# Fitting a minibinder to a Nocardia protein, edit by edit

The surface our binder covers is mostly helical: two stretches of helix and a short loop, with leucines, valines and alanines lying among charged and aromatic side chains. It belongs to a Nocardia protein annotated as containing a protein-tyrosine-phosphatase-like N-terminal domain, and the sequence here may be just one domain of it.

The target: MTDSPVDSDRQYSDLTLDQQLALRAAADRLTEEFAGVARENVVNDLLHAAYDHIADHANFDNFVPLLAERYTRELLHAADEQRTGGRSTTDA

The starting binder, 79 residues long: DKLKKLLEKLKELAKENPEEYEKFVERFEKIVKEYEDGEKSEDEVIAEALKMAKNDFPDSDEGFRAILSIIAEYIASNN

Predicted starting complex, target first:
Amino acid sequence: MTDSPVDSDRQYSDLTLDQQLALRAAADRLTEEFAGVARENVVNDLLHAAYDHIADHANFDNFVPLLAERYTRELLHAADEQRTGGRSTTDA
Amino acid sequence: DKLKKLLEKLKELAKENPEEYEKFVERFEKIVKEYEDGEKSEDEVIAEALKMAKNDFPDSDEGFRAILSIIAEYIASNN
Repeated sequence: MTDSPVDSDRQYSDLTLDQQLALRAAADRLTEEFAGVARENVVNDLLHAAYDHIADHANFDNFVPLLAERYTRELLHAADEQRTGGRSTTDA
Repeated sequence: DKLKKLLEKLKELAKENPEEYEKFVERFEKIVKEYEDGEKSEDEVIAEALKMAKNDFPDSDEGFRAILSIIAEYIASNN
């Protein structure tokens, strides 16, 4: 019984259609949420990097795309706070 | 340039743990030179950096997150 012939160089060939659709939907949500902070292409790149990192430590379940979305949202949220000077409480 | 500022932040991270980050910084520096030479776009630099972070930190969530956080800050500041 042979494992994959290539370690993990495959990108889209390992994703199911359901996972691709879930990642597309997540990218659309993040792109809308962070409009003016990050362009769609870089949001997608961040999301896929987070997906691959999480997938290495998870049993490819339905939750990996959602976990990747949350991971990416936290990164972009923190970056947006850093861009605005790190003090979001000045209004309060 | 803005990508050079990103490189300098990555170099500062590497000063804290050179064994962990020095290969990433070395490879990223070469990619920035390709950008300066007009051989890569900014988007291509970022995409390649993210792929390298995945490959360089398969067992280090802190390393992966540290790199991605710095890249995300650059993305937000550059937009």

Every structure and binding outcome here comes from computation, not measurement. Each variant makes a pair of edits to the current lead, the best design so far, and is judged against it. The binder faces the target mainly with its third and fourth helices.

## 1. Binder positions 58 and 76

With arginine in place of Pro58 and valine in place of Ala76, the variant's affinity is estimated to be higher than the starting design's. On helix 4, alanine touches the target's Ala79 and Arg83; valine also reaches Val37 and Asp80, plausibly filling spare room. In the preceding loop, arginine keeps proline's backbone hydrogen bond to target His57. Either edit could be responsible, and both go into the current lead.

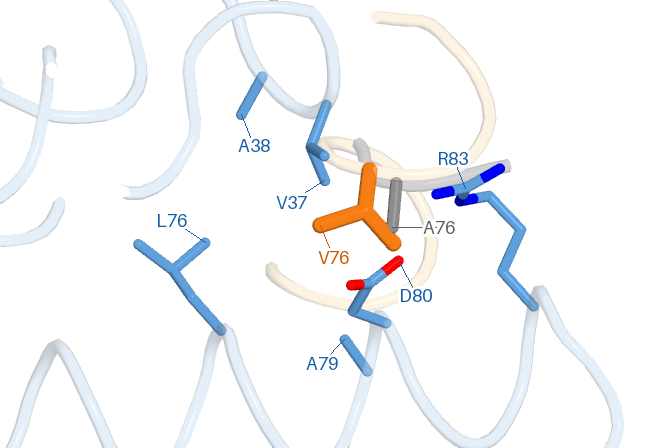
Valine in place of binder Ala76 near target Val37, Ala79, Asp80 and Arg83, with the old side chain gray, the new one orange and target residues blue. Dashes in these pictures mark polar contacts in a single prediction; the description keeps to bonds found in a majority of the models.

## 2. Binder positions 60 and 61

The short version for alanine in place of Ser60 and serine in place of Asp61: likely no change in binding. Ser60 only grazes the target's His53, so alanine has little to lose. Serine at 61 preserves aspartate's hydrogen bond to that histidine, suggesting the charge is dispensable. The current lead stands.

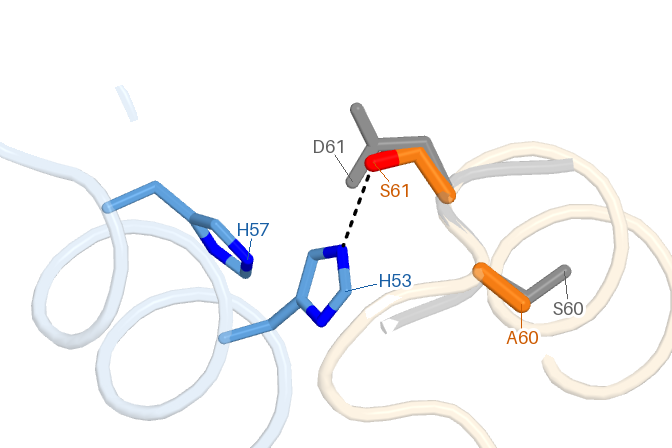
Alanine in place of binder Ser60 and serine in place of Asp61, near target His53 and His57.

## 3. Binder positions 50 and 64

Grafting on arginine in place of Leu50 and serine in place of Phe64 is predicted to loosen the current lead's grip sharply. In the lead, Leu50 rests against the target's Asp45, Leu46 and Ala49, while Phe64 lies across Ala49, Ala50, His53 and Tyr71. The variant cannot be placed reliably, but trading two neighbouring nonpolar contacts for a charge and a small hydroxyl is a plausible cause. Neither edit is kept.

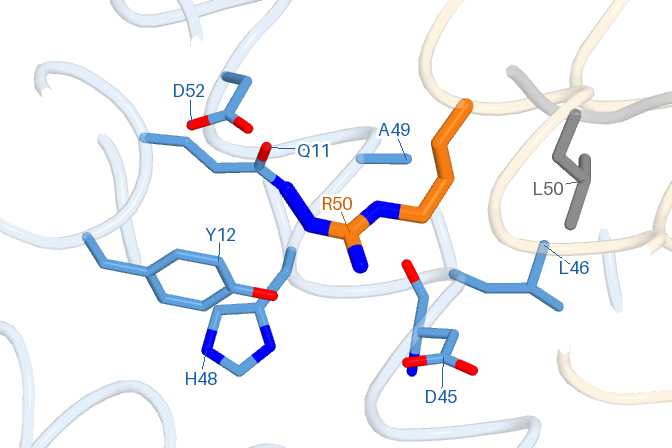
Arginine in place of binder Leu50, near target Asp45, Leu46 and Ala49.

## 4. Binder positions 57 and 68

Alanine in place of Phe57, with aspartate in place of Leu68, makes predicted binding much weaker. Leu68 sits against the target's Leu46 and Leu75, where a carboxylate would probably give up water without finding a partner. Phe57 hardly reaches target His53, though it might support the binder's own fold. With no trustworthy model of this complex, both ideas are conjecture, and the pair is dropped.

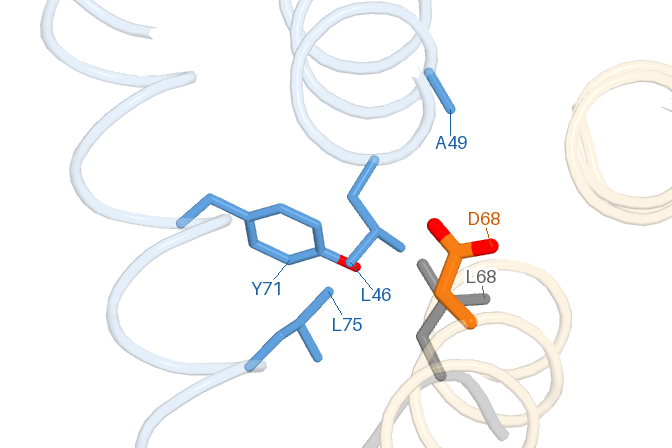
Aspartate in place of binder Leu68, near target Leu46, Ala49, Tyr71 and Leu75.

## 5. Binder positions 43 and 64

Once phenylalanine in place of Asp43 and tyrosine in place of Phe64 are considered, binding is expected to fall steeply. Asp43 makes a salt bridge to the target's Arg39 and a hydrogen bond to Asn41, neither of which a phenyl ring can supply. Tyrosine adds only a hydroxyl, but that may crowd the site around target Ala49 and Ala50. The variant's position on the target is uncertain, and the current lead stays.

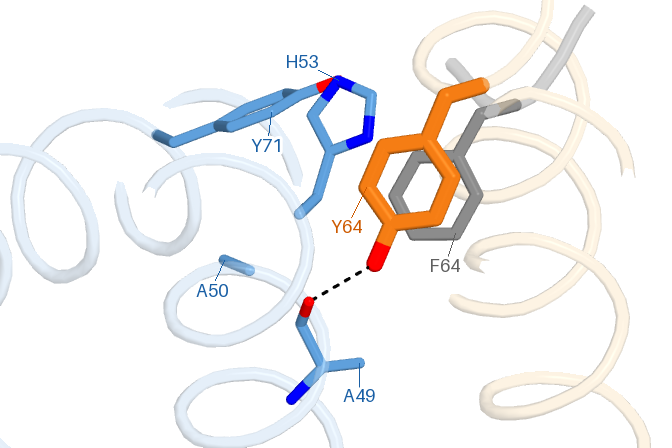
Tyrosine in place of binder Phe64, near target Ala49, Ala50, His53 and Tyr71.

## 6. Binder positions 1 and 72

With serine in place of Asp1 and threonine in place of Ala72, affinity is estimated to exceed the current lead's. Alanine touches only the target's Leu75, whereas threonine's branched side chain meets Leu75, Leu76 and Ala79. Nearby, target Leu46 gains the binder's Ile75 as a contact and loses its Leu68. Position 1 has no lasting contact either way, so threonine is the likelier cause, though it is never tested alone. This variant becomes the current lead.

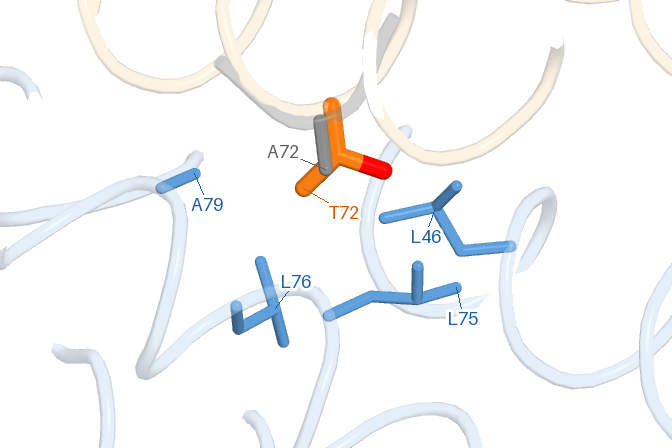
Threonine in place of binder Ala72, near target Leu46, Leu75, Leu76 and Ala79.

## 7. Binder positions 50 and 54

The short version for alanine in place of Leu50 and phenylalanine in place of Lys54: binding likely stays about the same. Alanine keeps the target's Asp45 but lets go of Leu46, which the binder's Leu68 picks up. Phenylalanine trades lysine's salt bridge with target Asp52 for packing across Asp52, His53 and Asp56. Gains and losses may cancel, and the lead is unchanged.

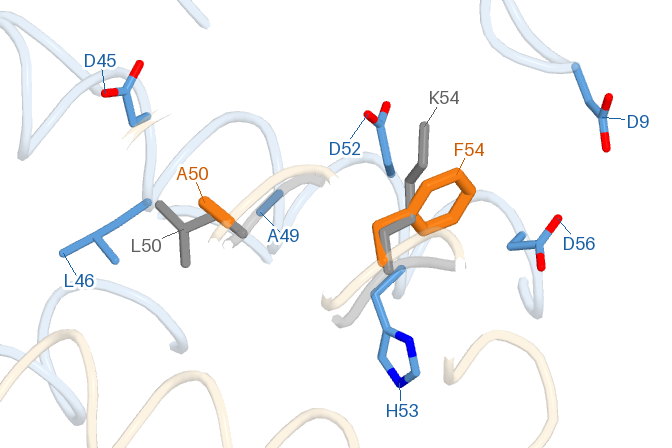
Alanine in place of binder Leu50 and phenylalanine in place of Lys54, near target Asp45, Leu46, Asp52, His53 and Asp56.

## 8. Binder positions 64 and 73

Grafting on lysine in place of Phe64 and methionine in place of Glu73 greatly loosens the modelled grip. Lysine hydrogen-bonds to the target's His53 but abandons Ala49, Ala50 and Tyr71, and the binder's Arg58 loses its bond to target His57. Methionine keeps target Ala79 and adds Gln82, so the missing ring looks the more likely culprit. Both edits are discarded.

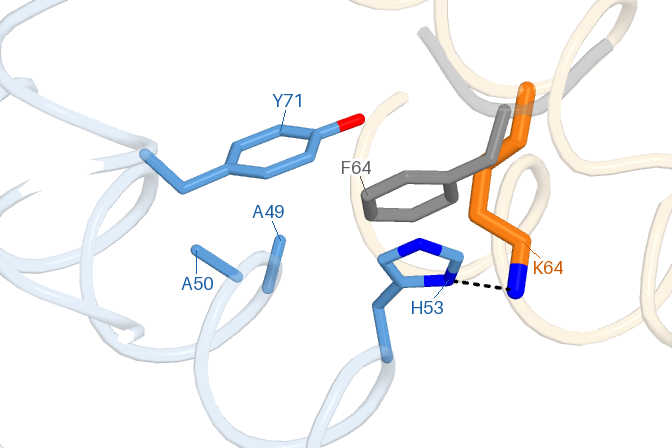
Lysine in place of binder Phe64, near target Ala49, Ala50, His53 and Tyr71.

## 9. Binder positions 46 and 76

Methionine in place of Ile46, with isoleucine in place of Val76, makes predicted binding far weaker. The new isoleucine keeps the target's Val37, Ala79 and Arg83 and adds Asp80, while methionine loses only a glancing touch on Val42. Those local changes explain little. However, the binder's Asp43 loses both target Arg39 and Asn41, so either edit may have shifted the fit. The current lead stands.

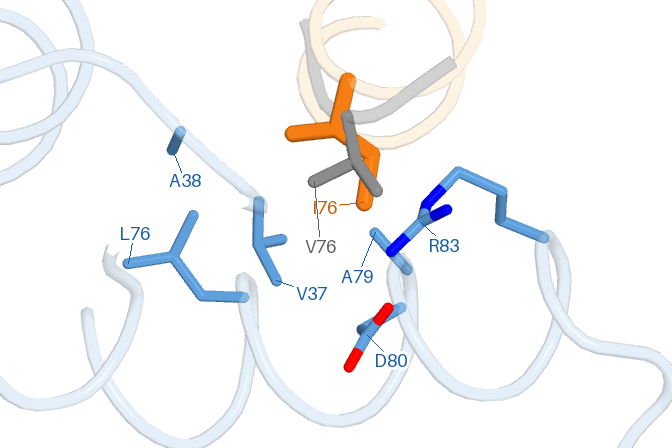
Isoleucine in place of binder Val76, near target Val37, Ala79, Asp80 and Arg83.

## 10. Binder positions 64 and 79

Once histidine in place of Phe64 and leucine in place of Asn79 are considered, binding is expected to drop a long way. Histidine still meets the target's His53 and hydrogen-bonds to Tyr71, but this smaller, more polar ring leaves Ala49 and Ala50. At the binder's tip, leucine retains target Val37 while giving up Ala38 and asparagine's hydrogen bonds to the backbone of Gly36 and Arg39. Either loss could matter, and neither edit goes forward.

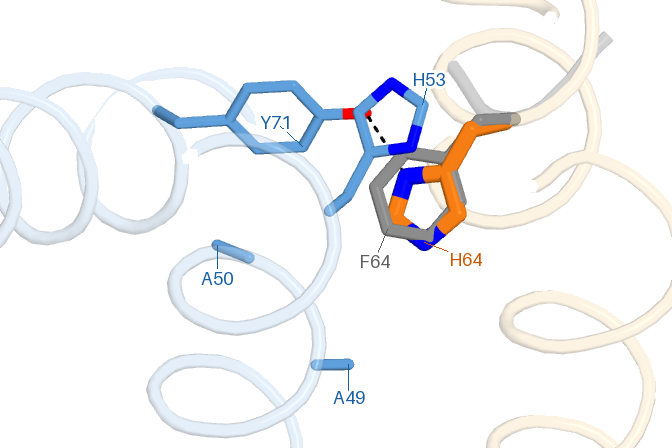
Histidine in place of binder Phe64, near target Ala49, Ala50, His53 and Tyr71.

## 11. Binder positions 60 and 61

With aspartate in place of Ser60 and tyrosine in place of Asp61, estimated affinity is close to the current lead's. Position 60 still just brushes the target's His53, and tyrosine forfeits the hydrogen bond to it. New bonds may compensate: binder Phe57 makes a backbone hydrogen bond with target His53, and binder Asp59 bonds to target His57. The lead stays as it is.

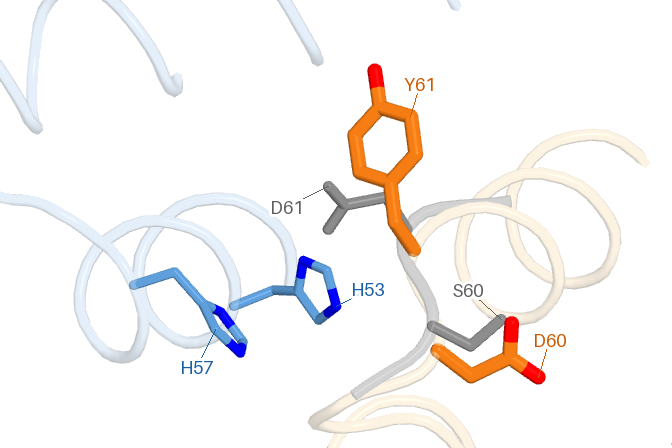
Aspartate in place of binder Ser60 and tyrosine in place of Asp61, near target His53 and His57.

## 12. Binder positions 57 and 60

The short version for histidine in place of Phe57 and arginine in place of Ser60: likely worse binding. Both original residues merely skim the target's His53; histidine does the same, and arginine finds no stable partner. The binder's Lys54 loses its salt bridge to target Asp52, but variant 7 tolerates that loss, so the contacts leave the result largely unexplained. The pair is set aside.

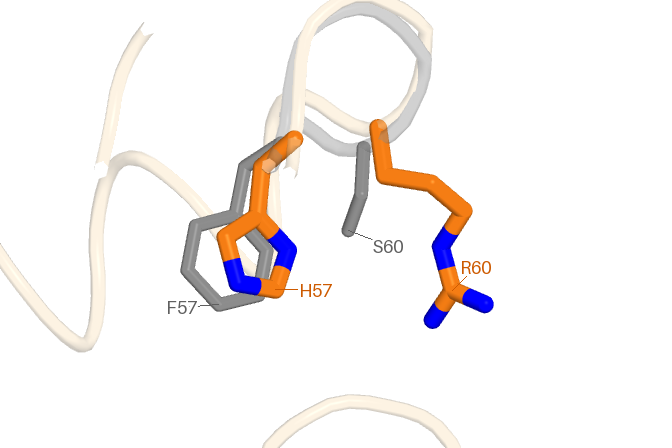
Histidine in place of binder Phe57 and arginine in place of Ser60, with no target residue near enough to draw.

## 13. Binder positions 50 and 69

Grafting on histidine in place of Leu50 and valine in place of Ser69 is predicted to loosen the grip severely. Histidine keeps the target's Asp45 and Leu46, adds Ala49 and hydrogen-bonds to the Asp45 backbone. Valine, like serine, scarcely meets target Leu75. Yet the binder's salt bridges to target Arg39 and Asp52 both disappear, perhaps because the stiff ring displaces helix 3. The current lead remains.

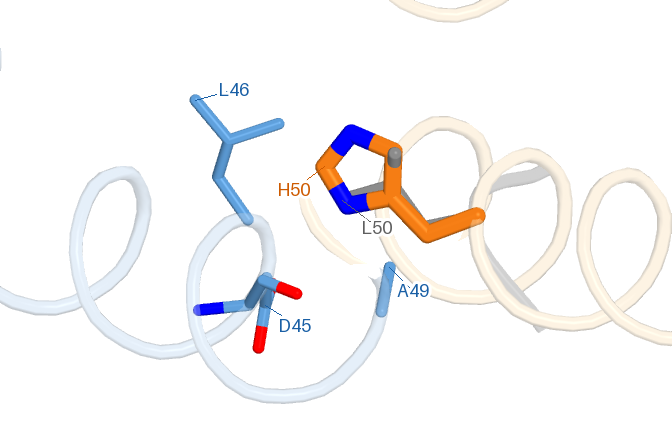
Histidine in place of binder Leu50, near target Asp45, Leu46 and Ala49.

## 14. Binder positions 69 and 76

Threonine in place of Ser69, with alanine in place of Val76, makes predicted binding little different. Position 69 stays on the fringe of the target's Leu75. Alanine loses target Val37, keeps Ala79 and makes a backbone hydrogen bond with Arg83. Since this undoes an edit from variant 1 at no clear cost, valine may not be what drove that gain. The lead keeps Ser69 and Val76.

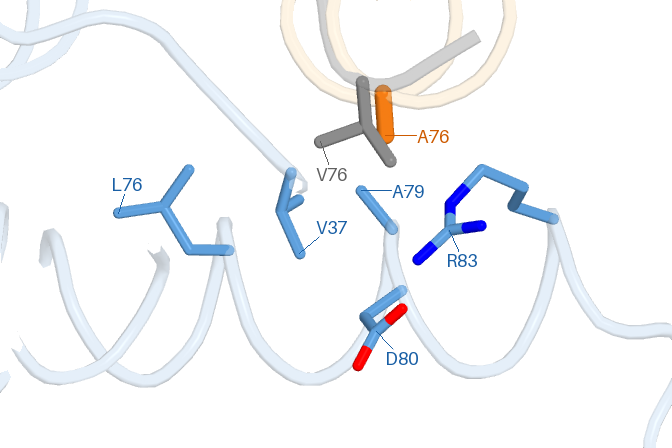
Alanine in place of binder Val76, near target Val37, Ala79 and Arg83.

## 15. Binder positions 75 and 78

Once leucine in place of Ile75 and tyrosine in place of Asn78 are considered, binding is expected to decrease. Isoleucine touches the target's Val42 and Leu46, while leucine, branching farther from the backbone, holds only Val42. Tyrosine loses asparagine's faint contact with target Arg39. The binder's Asp43 also parts from target Arg39 and Asn41, suggesting a wider disturbance. Neither edit is adopted.

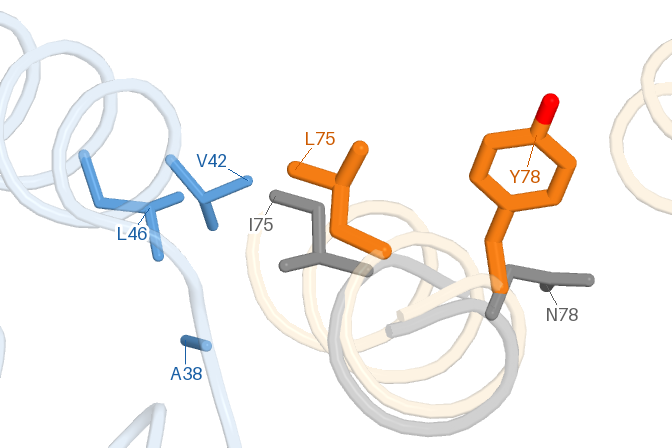
Leucine in place of binder Ile75 and tyrosine in place of Asn78, near target Ala38, Val42 and Leu46.

## 16. Binder positions 68 and 73

With methionine in place of Leu68 and aspartate in place of Glu73, estimated affinity roughly matches the current lead's. Methionine stays nonpolar and extends leucine's contact with the target's Leu75 to Leu46 and Ala49. The shorter aspartate nearly loses target Ala79. The two may offset each other, or both may matter little. The lead is retained.

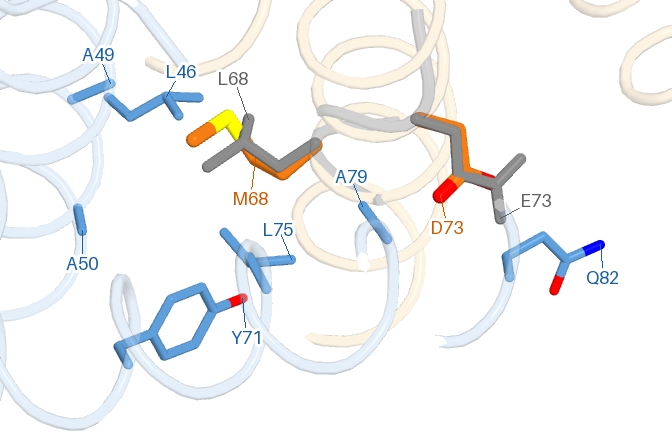
Methionine in place of binder Leu68 and aspartate in place of Glu73, near target Leu46, Ala49, Leu75 and Ala79.

## What the predictions favor

The best design is variant 6, which carries Ser1, Arg58, Thr72 and Val76 and is predicted to bind far better than the starting binder. Its interface is modelled with confidence and includes a salt bridge from binder Arg58 to target Asp56.

Its sequence: SKLKKLLEKLKELAKENPEEYEKFVERFEKIVKEYEDGEKSEDEVIAEALKMAKNDFRDSDEGFRAILSIITEYIVSNN

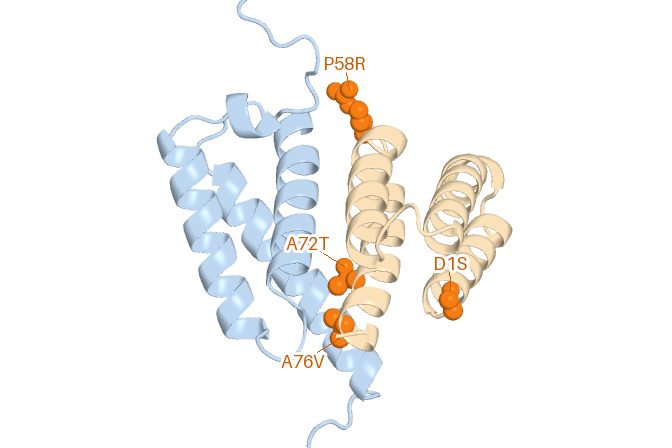
The final complex, with the target pale blue, the binder pale orange and side chains that differ from the start as orange spheres.

Because edits come in pairs, lessons about single positions are inferences. The most consistent is to keep the binder's Phe64 over the target's Ala49, Ala50, His53 and Tyr71: variants with serine, tyrosine, lysine or histidine there are all predicted to bind much worse.

Along the rest of helix 4, the predictions favor modest, largely nonpolar side chains: leucine or methionine at 68 and threonine at 72 against target Leu75, isoleucine at 75 against target Val42 and Leu46, and valine or alanine at 76 against target Ala79. On helix 3, position 50 accepts leucine or alanine.

At the rim, they favor keeping binder Asp43 paired with target Arg39 and Asn41, and binder Asn79 bonded to the target's loop backbone. Binder positions 54, 61 and 73 look more forgiving. The things to avoid are a charge at binder position 68, bulky polar residues at 50, and replacing Phe57. Above all, be wary of edits that add local contacts while breaking established ones elsewhere.